# Side-chain changes in a nanobody designed against a stress-response A/B barrel protein

The starting design was a 123-residue nanobody (VHH), set against a helix and nearby loops of a stress-response A/B barrel domain-containing protein from *Talaromyces* sect. Islandici. All structures and binding outcomes described here were computed, not measured.

Target sequence: MPIYHIVLFKLKEGAASEDKLKELATQAKGLIGTVPGLISLEANKPLASTAAAAQGYNAGLVAVLENEEALAGYTEKANNPTATKWREELVTESLVYDLVA

Starting nanobody: QVQLQESGGGLVQAGGSLRLSCTASGRTSSIVKMGWFRQAPGKEREFVATVILLLGVEDYADSVKGRFTISRDNAKNTVYLQMNSLKPEDTAVYYCAARLPEDVGRPGAFRYWGQGTQVTVSS

Folding the sequences together gives this model.
């Protein structure tokens, strides 16, 4: 049963350039092939046409994991000190919502 | 174009330690992931360790977990492999590899490779 791991972020204003945010998103996609059972990952800013409904969330990702074991492994790797430092530097609030397909 | 230069290989007794270095030059701002692979005579090249450079996500082959540590110095475009508690089975040519954004989504694909450095562990 695949899991859609959804994380929405509220980013601090001016904490990173748009180019830096794109670079981090590209780095995040490098997890495909590094994390067992990670099928796909997309990370980006909201679609402009519906952004007004985003309630202040201005970045997000969707990771598709094969199962709960894959999600646990993903989470462990994503909680390393470097990634934690990026979240502390850039993020004021996050919402995690995991769907079972 | 990215060039990778390994150093730090050599001969060491079992139980000893070595530290490998790999410095990237050229168009390095695009590198997503760097790592180490090894090839013993008569064997296929095998994965050893990788790190996603900006996110710090590390990965290790089971055979080296707890003994080898990958690290990086992004300011110097350099990754390191600290190898402790070395065994004769670790004897191989160790290759540095780099993965670029255009390789994202292709499992196991590394675009650039170093020339390799020999590690020999005597019993």
């Amino acid at each position: 049963m695949p899991i859609y791991h959804i994380v929405l972020f509220k980013l601090k204003e001016g904490a990173a350039s748009e180019d830096k945010l794109k670079e981090l998103a590209t780095q995040a996609k490098g997890l495909i092939g590094t994390v067992p059972g990670l099928i796909s990952l997309e990370a980006n800013k909201p679609l402009a046409s519906t952004a007004a409904a985003a309630q202040g969330y201005n970045a997000g990702l969707v990771a598709v994991l094969e199962n709960e074991e894959a999600l646990a492994g993903y989470t462990e790797k994503a909680n390393n000190p470097t990634a934690t430092k990026w979240r502390e530097e850039l993020v004021t609030e996050s919402l995690v919502y995991d769907l079972v397909a | 174009q990215v060039q990778l230069q390994e150093s730090g290989g050599g001969l060491v007794q079992a139980g000893g330690s070595l530290r490998l270095s790999c410095t990237a030059s050229g168009r390095t701002s695009s590198i997503v992931k760097m790592g180490w692979f090894r090839q013993a005579p008569g064997k296929e090249r095998e994965f050893v360790a990788t790190v996603i450079l900006l996110l710090g996500v590390e990965d290790y082959a089971d055979s080296v977990k707890g003994r080898f540590t990958i690290s990086r110095d992004n300011a110097k475009n350099t990754v390191y492999l600290q190898m402790n508690s070395l065994k004769p089975e670790d004897t191989a040519v160790y290759y540095c590899a780099a993965r670029l954004p255009e390789d994202v989504g292709r499992p196991g694909a590394f675009r650039y490779w170093g020339q390799g450095t020999q590690v020999t562990v005597s019993s």

Numbering is sequential along each chain rather than by an antibody scheme. The binder's CDR2 spread across target Glu23 to Thr34 and reached Lys77, Asn80 and Trp86. Its CDR1 met target Gln27 and Thr34, its CDR3 lay against Thr26 and Lys29, and its framework Arg72 hydrogen-bonded to Thr82. Each variant carried one change to the binder and was compared with the running best.

## 1. Pro101→Ala

Pro101, in CDR3, rested against target Thr26. Relative to the starting design, Pro101→Ala raised predicted affinity and was carried forward. Alanine only grazed Thr26, so the contacts do not explain the gain; removing proline's backbone constraint may have let the loop settle.

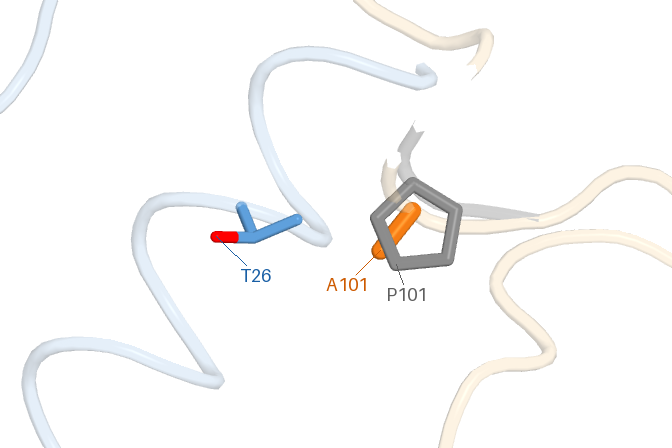
Pro101→Ala beside target Thr26, with the old side chain in gray, the new one in orange and target residues in blue. These views use one predicted model apiece and draw its polar contacts as dashes; the text follows the consensus of the predictions, so the two can differ.

## 2. Lys33→Asn

Lys33, in CDR1, hydrogen-bonded to target Thr34. With asparagine in its place, the binder was predicted to bind better, and this became the running best. The bond survived, binder Ile52 reached Thr34, and binder Arg99 gained hydrogen bonds to the backbone of target Gly30 and Ile32. The shorter, neutral side chain may have made room for Arg99 and removed a competing positive charge.

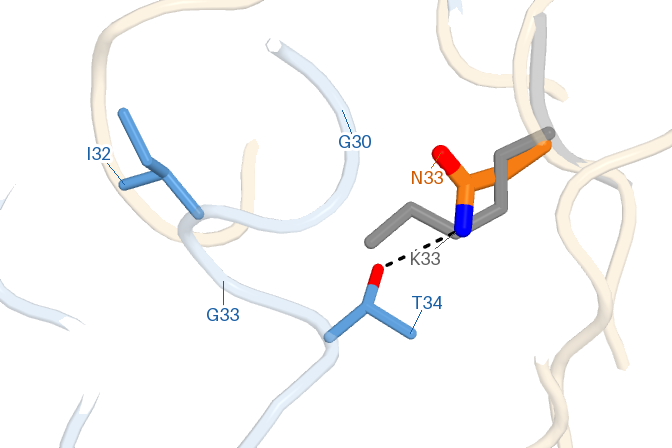
Lys33→Asn with target Gly30, Ile32, Gly33 and Thr34.

## 3. Val32→His

Val32, in CDR1, lay against target Gln27. Once it became histidine, the modelled interaction was severely undermined. His32 touched target Gln27 and Gly30 and bonded to the Gln27 backbone, but binder Ile31 and Asn33 lost their hydrogen bonds to Gln27 and Thr34. The larger, polar ring probably displaced CDR1.

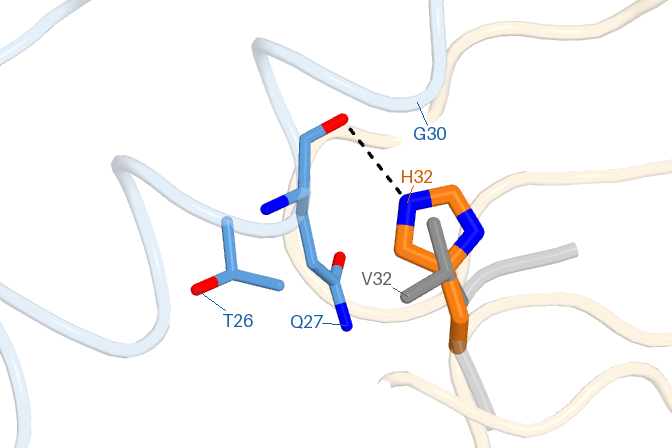
Val32→His with target Thr26, Gln27 and Gly30.

## 4. Ile52→Asn

Ile52, in CDR2, covered target Gln27, Gly30, Leu31 and Thr34. In silico, Ile52→Asn looked like a major downgrade. Asparagine hydrogen-bonded to the side chain and backbone of Gln27 but lost touch with Gly30 and Thr34. The new bonds apparently could not repay the cost of placing an amide on a largely nonpolar patch.

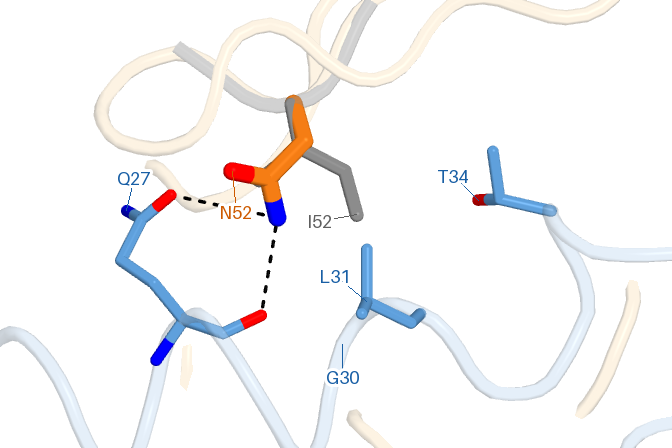
Ile52→Asn with target Gln27, Gly30, Leu31 and Thr34.

## 5. Val32→Glu

Binder Val32, still in contact with target Gln27, was replaced by glutamate. Against the running best, this sharply lowered predicted affinity. Glu32 still touched Gln27, but the hydrogen bonds from binder Ile31 and Asn33 disappeared, as they had with histidine. Both results suggested that a longer, polar side chain here unseats its neighbours.

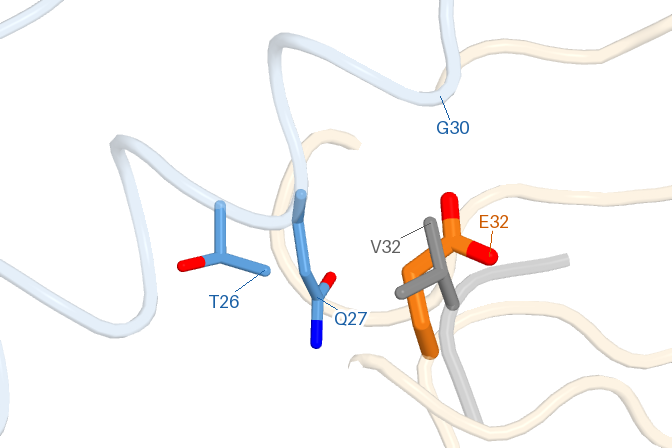
Val32→Glu with target Thr26, Gln27 and Gly30.

## 6. Leu53→Asn

In the running best, CDR2 residue Leu53 only brushed target Gln27. With asparagine there, the binder was expected to bind less well. Asn53 made a backbone hydrogen bond to Gln27, but binder Asn33 and Arg72 lost theirs to target Thr34 and Thr82. Leucine may have mattered more for shaping the loop than for direct contact.

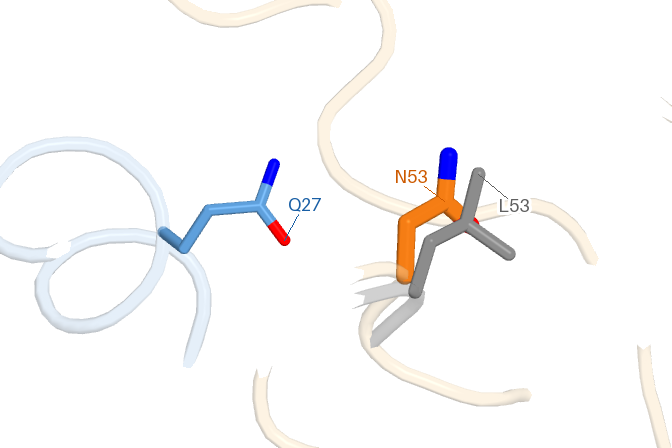
Leu53→Asn beside target Gln27.

## 7. Asp59→Trp

Asp59, in CDR2, touched target Thr34 and formed a salt bridge with Lys77. Once tryptophan replaced it, the computed interaction was weakened. The indole lay against target Pro36 and Lys77, but the salt bridge was gone, and binder Asn33 and Ile52 lost contact with Thr34. Added bulk was seemingly a poor substitute for the charge pair.

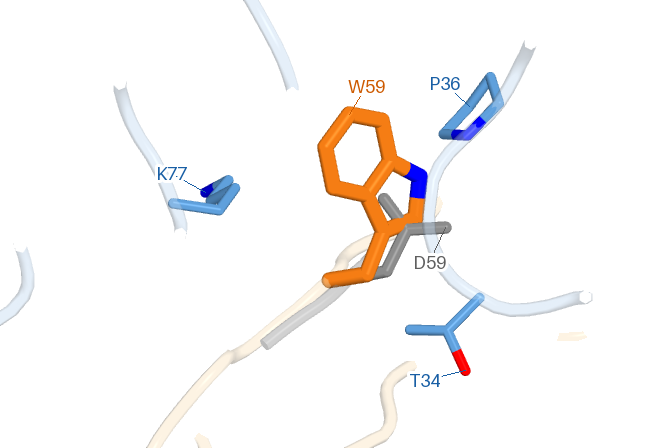
Asp59→Trp with target Thr34, Pro36 and Lys77.

## 8. Arg99→Asn

Arg99, in CDR3, rested on target Gly30 and hydrogen-bonded to the backbone of Gly30 and Ile32. Modelling marked Arg99→Asn as a downgrade. Asn99 made no lasting contact, and binder Asn33 and Ile52 again let go of target Thr34. Asparagine was probably too short to reach the backbone carbonyls where the target's helix gives way to a loop.

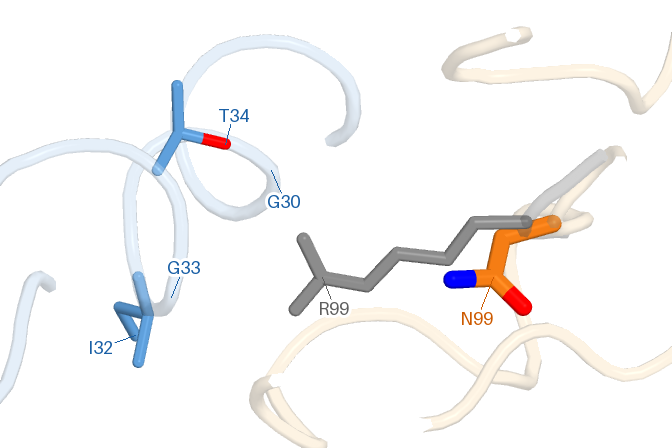
Arg99→Asn with target Gly30, Ile32, Gly33 and Thr34.

## 9. Ile52→Val

Binder Ile52, over target Gln27, Gly30, Leu31 and Thr34, was shortened by a methyl group. The change raised predicted affinity and gave a new running best. Valine kept all those partners, binder Val32 gained target Thr26 and Gly30, and binder Leu53 regained its backbone bond to Gln27, although binder Val104 left Gly30. A smaller but still nonpolar side chain plausibly let CDR1 and CDR2 sit closer to the helix.

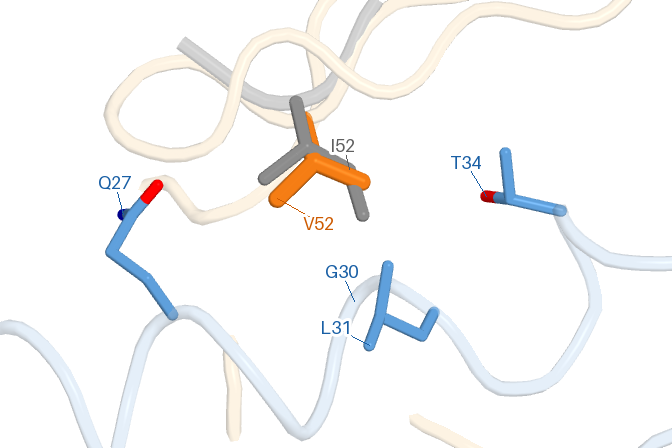
Ile52→Val with target Gln27, Gly30, Leu31 and Thr34.

## 10. Glu58→Asp

Glu58, in CDR2, hydrogen-bonded through its backbone to target Lys77. With aspartate in place, the binder was predicted to bind about as well, and the running best stood. The bond remained, and binder Asp59 picked up target Pro36. A main-chain contact would be expected to tolerate a shorter side chain of the same charge.

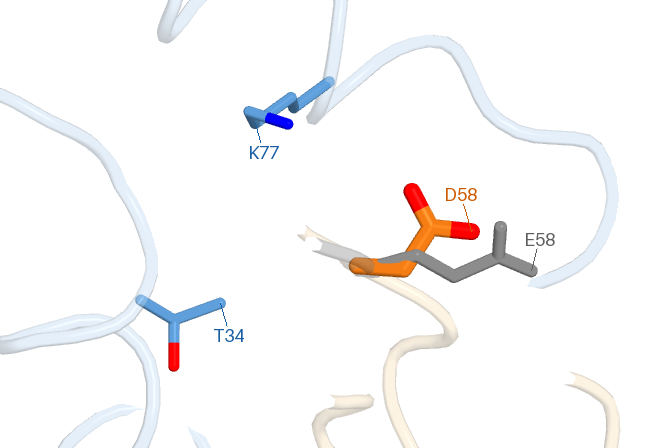
Glu58→Asp with target Thr34 and Lys77.

## 11. Val104→Ala

Val104, in CDR3, lay against target Lys29 and Ile32. Once it became alanine, the modelled interaction was roughly preserved, and the change was not adopted. Ala104 kept Lys29 but lost Ile32, suggesting that the latter contact contributed little.

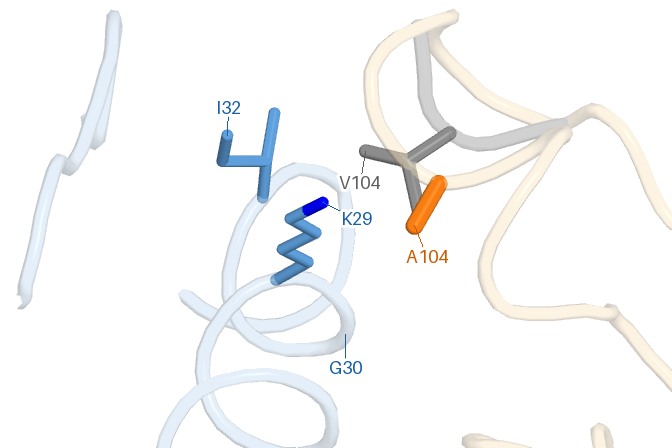
Val104→Ala with target Lys29, Gly30 and Ile32.

## 12. Leu53→Gly

Binder Leu53 now met target Gln27 through a backbone hydrogen bond. In silico, Leu53→Gly looked like a step down. Glycine kept that bond, but binder Arg72 lost its bond to target Thr82, just as with asparagine at position 53. The leucine side chain may therefore have braced CDR2 and the adjoining framework.

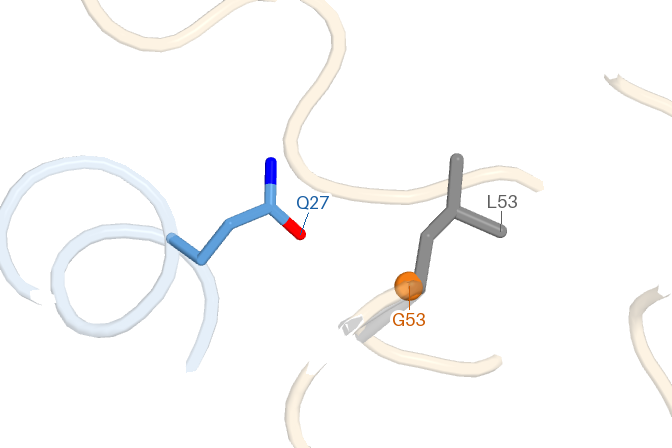
Leu53→Gly beside target Gln27.

## 13. Val52→Lys

Binder Val52 sat on target Gln27, Gly30, Leu31 and Thr34. With the running best as the baseline, Val52→Lys greatly lowered predicted affinity. The variant could not be placed reliably on the target, so its contacts are unknown. A long, charged side chain probably could not fit this snug site.

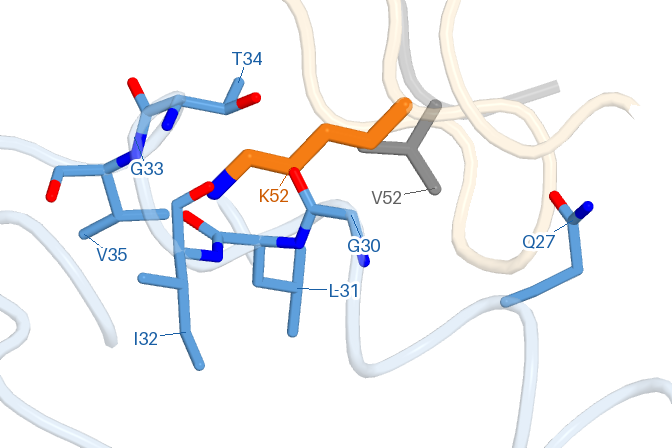
Val52→Lys laid onto the earlier design's pose, with target Gln27 and Gly30 to Val35.

## 14. Val57→Leu

Val57, in CDR2, touched target Leu31 and Lys77. With leucine there, the binder was expected to bind far less well. Leu57 kept Lys77 but lost Leu31, and a new bond from binder Asn33 to the target Gly30 backbone did not compensate. Both side chains are hydrophobic, so valine's compact, β-branched shape was probably what suited the site.

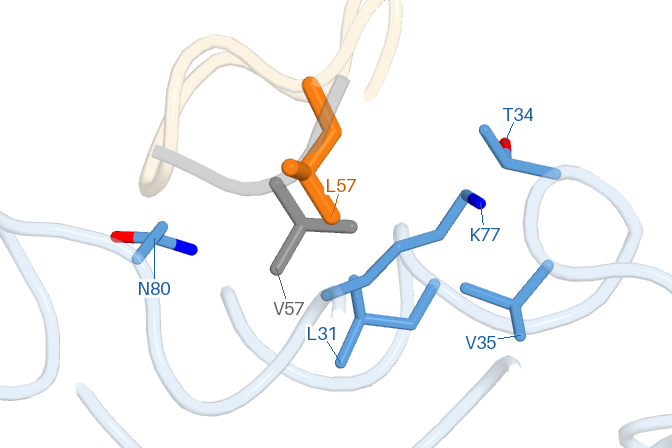
Val57→Leu with target Leu31, Thr34, Val35, Lys77 and Asn80.

## 15. Arg99→Asn with Val52 present

In the current running best, binder Arg99 hydrogen-bonded to target Thr34 as well as the Gly30 and Ile32 backbone. Once asparagine replaced it, the computed interaction was weakened. Asn99 again found no stable partner, and binder Val32 lost target Thr26 and Gly30. Binder Asn33 and Val104 gained contacts with Gly30, but these apparently could not replace arginine's reach.

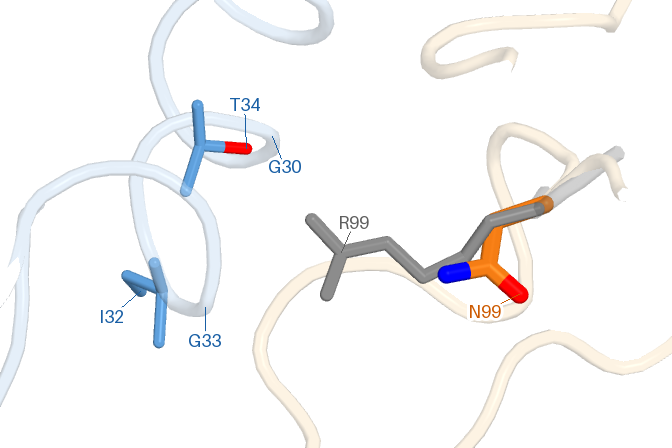
Arg99→Asn in the Val52 design, with target Gly30, Ile32, Gly33 and Thr34.

## 16. Thr50→His

Thr50, in CDR2, made only glancing contact with target Thr34. Modelling rated Thr50→His a downgrade. Histidine pressed against Thr34 and hydrogen-bonded to it, while binder Asn33 gained a bond to the target Gly30 backbone. These contacts do not explain the loss, though crowding or the cost of burying a polar ring might.

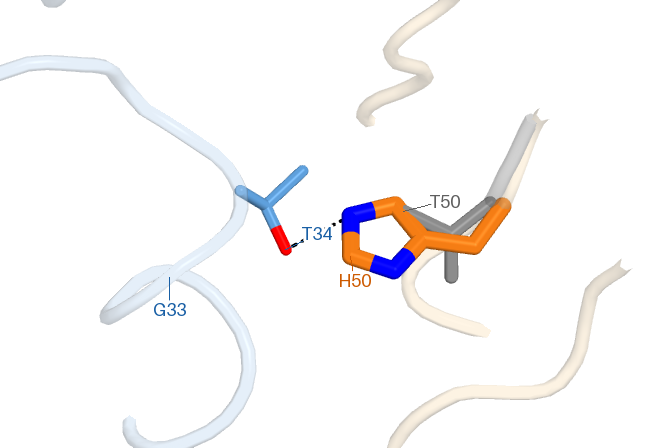
Thr50→His with target Gly33 and Thr34.

## 17. Leu55→Gly

Leu55, in CDR2, nestled against target Gln27, Ala28 and Leu31, and its backbone bonded to Asn80. Compared with the running best, Leu55→Gly lowered predicted affinity steeply. Glycine merely skimmed target Asn80 and Thr82, and binder Val52 and Leu53 both lost contact with Gln27. Leucine had probably served as a hydrophobic anchor for the loop.

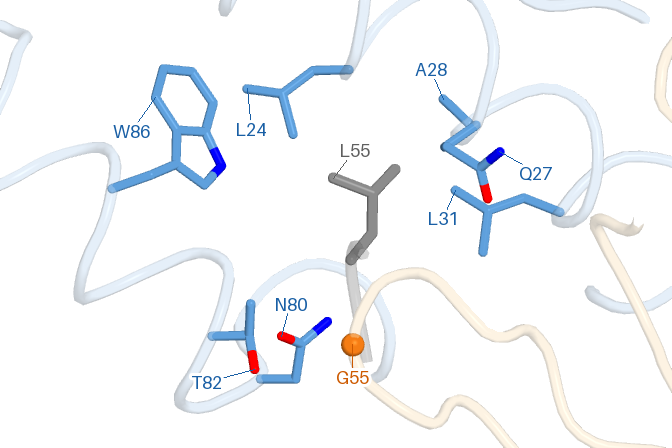
Leu55→Gly with target Leu24, Gln27, Ala28, Leu31, Asn80, Thr82 and Trp86.

## 18. Val52→Thr

Binder Val52, on target Gln27, Gly30, Leu31 and Thr34, had one methyl exchanged for a hydroxyl. With threonine in place, the binder was predicted to bind much more weakly. Thr52 kept Gly30, Leu31 and Thr34, but it and binder Leu53 and Leu55 all lost contacts with Gln27. Since threonine nearly matches valine in shape, polarity was the likely cause, consistent with asparagine and lysine here.

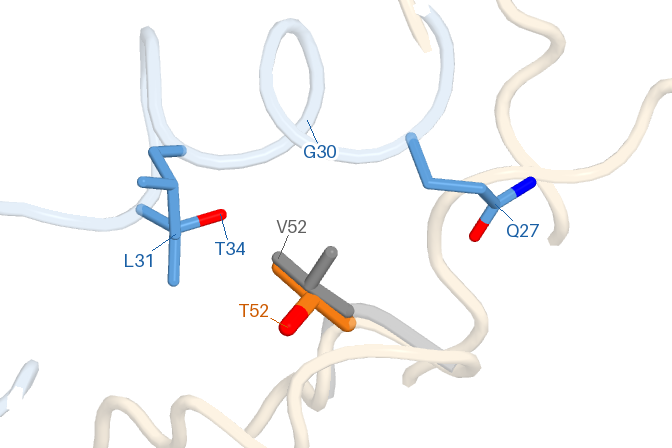
Val52→Thr with target Gln27, Gly30, Leu31 and Thr34.

## 19. Asp59→Thr

Binder Asp59 still touched target Thr34 and paired with Lys77. Once it became threonine, the modelled interaction was undermined. Thr59 stayed against Thr34 and bonded to its backbone, but the salt bridge vanished, as did binder Asn33's bond to Thr34. Small and bulky neutral replacements had both fared worse, pointing to the negative charge as the useful feature.

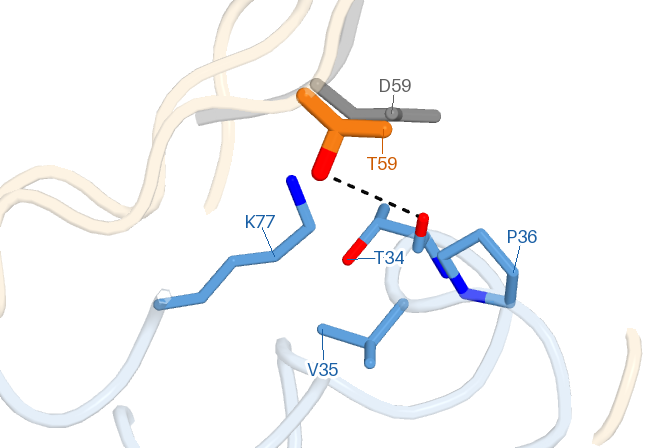
Asp59→Thr with target Thr34, Val35, Pro36 and Lys77.

## The best design and what the target favors

The best design combined Lys33→Asn/Ile52→Val/Pro101→Ala. It was predicted to bind far better than the starting design, with a confidently modelled interface.

Final nanobody: QVQLQESGGGLVQAGGSLRLSCTASGRTSSIVNMGWFRQAPGKEREFVATVVLLLGVEDYADSVKGRFTISRDNAKNTVYLQMNSLKPEDTAVYYCAARLAEDVGRPGAFRYWGQGTQVTVSS

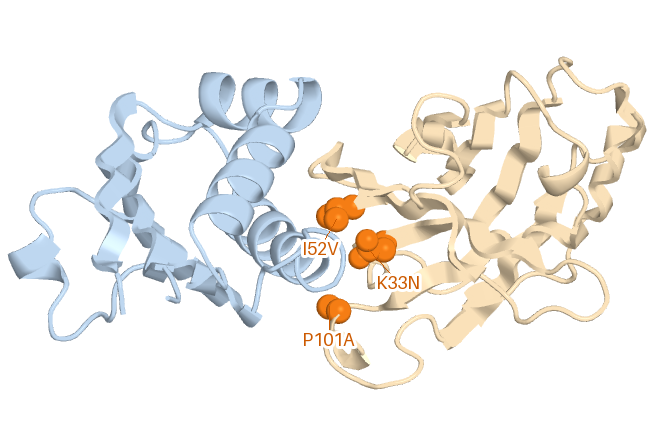
The final complex, with the target in pale blue, the binder in pale orange and the side chains that differ from the start as orange spheres.

The predictions favor a closely fitted, nonpolar surface over target Gln27, Ala28, Gly30 and Leu31, supplied by valine at binder positions 32, 52 and 57 and leucine at 55. Leucine is also preferred at 53, apparently as a support. Binder Leu54 contacted target Glu23, Leu24, Gln27 and Trp86 but was never varied.

Around this core, they favor specific polar partners from the binder: Asn33 for target Thr34, the long Arg99 for the backbone of target Gly30 and Ile32, and the acidic Asp59 for target Lys77. Alanine is preferred to proline at binder position 101, while 58 and 104 tolerated modest shortening.

The predictions weigh against polar side chains at binder position 52, larger polar ones at 32, added bulk at 50 or 57, removing the side chain at 55, and giving up Asp59 or Arg99. New hydrogen bonds repeatedly failed to rescue variants that disturbed the existing fit.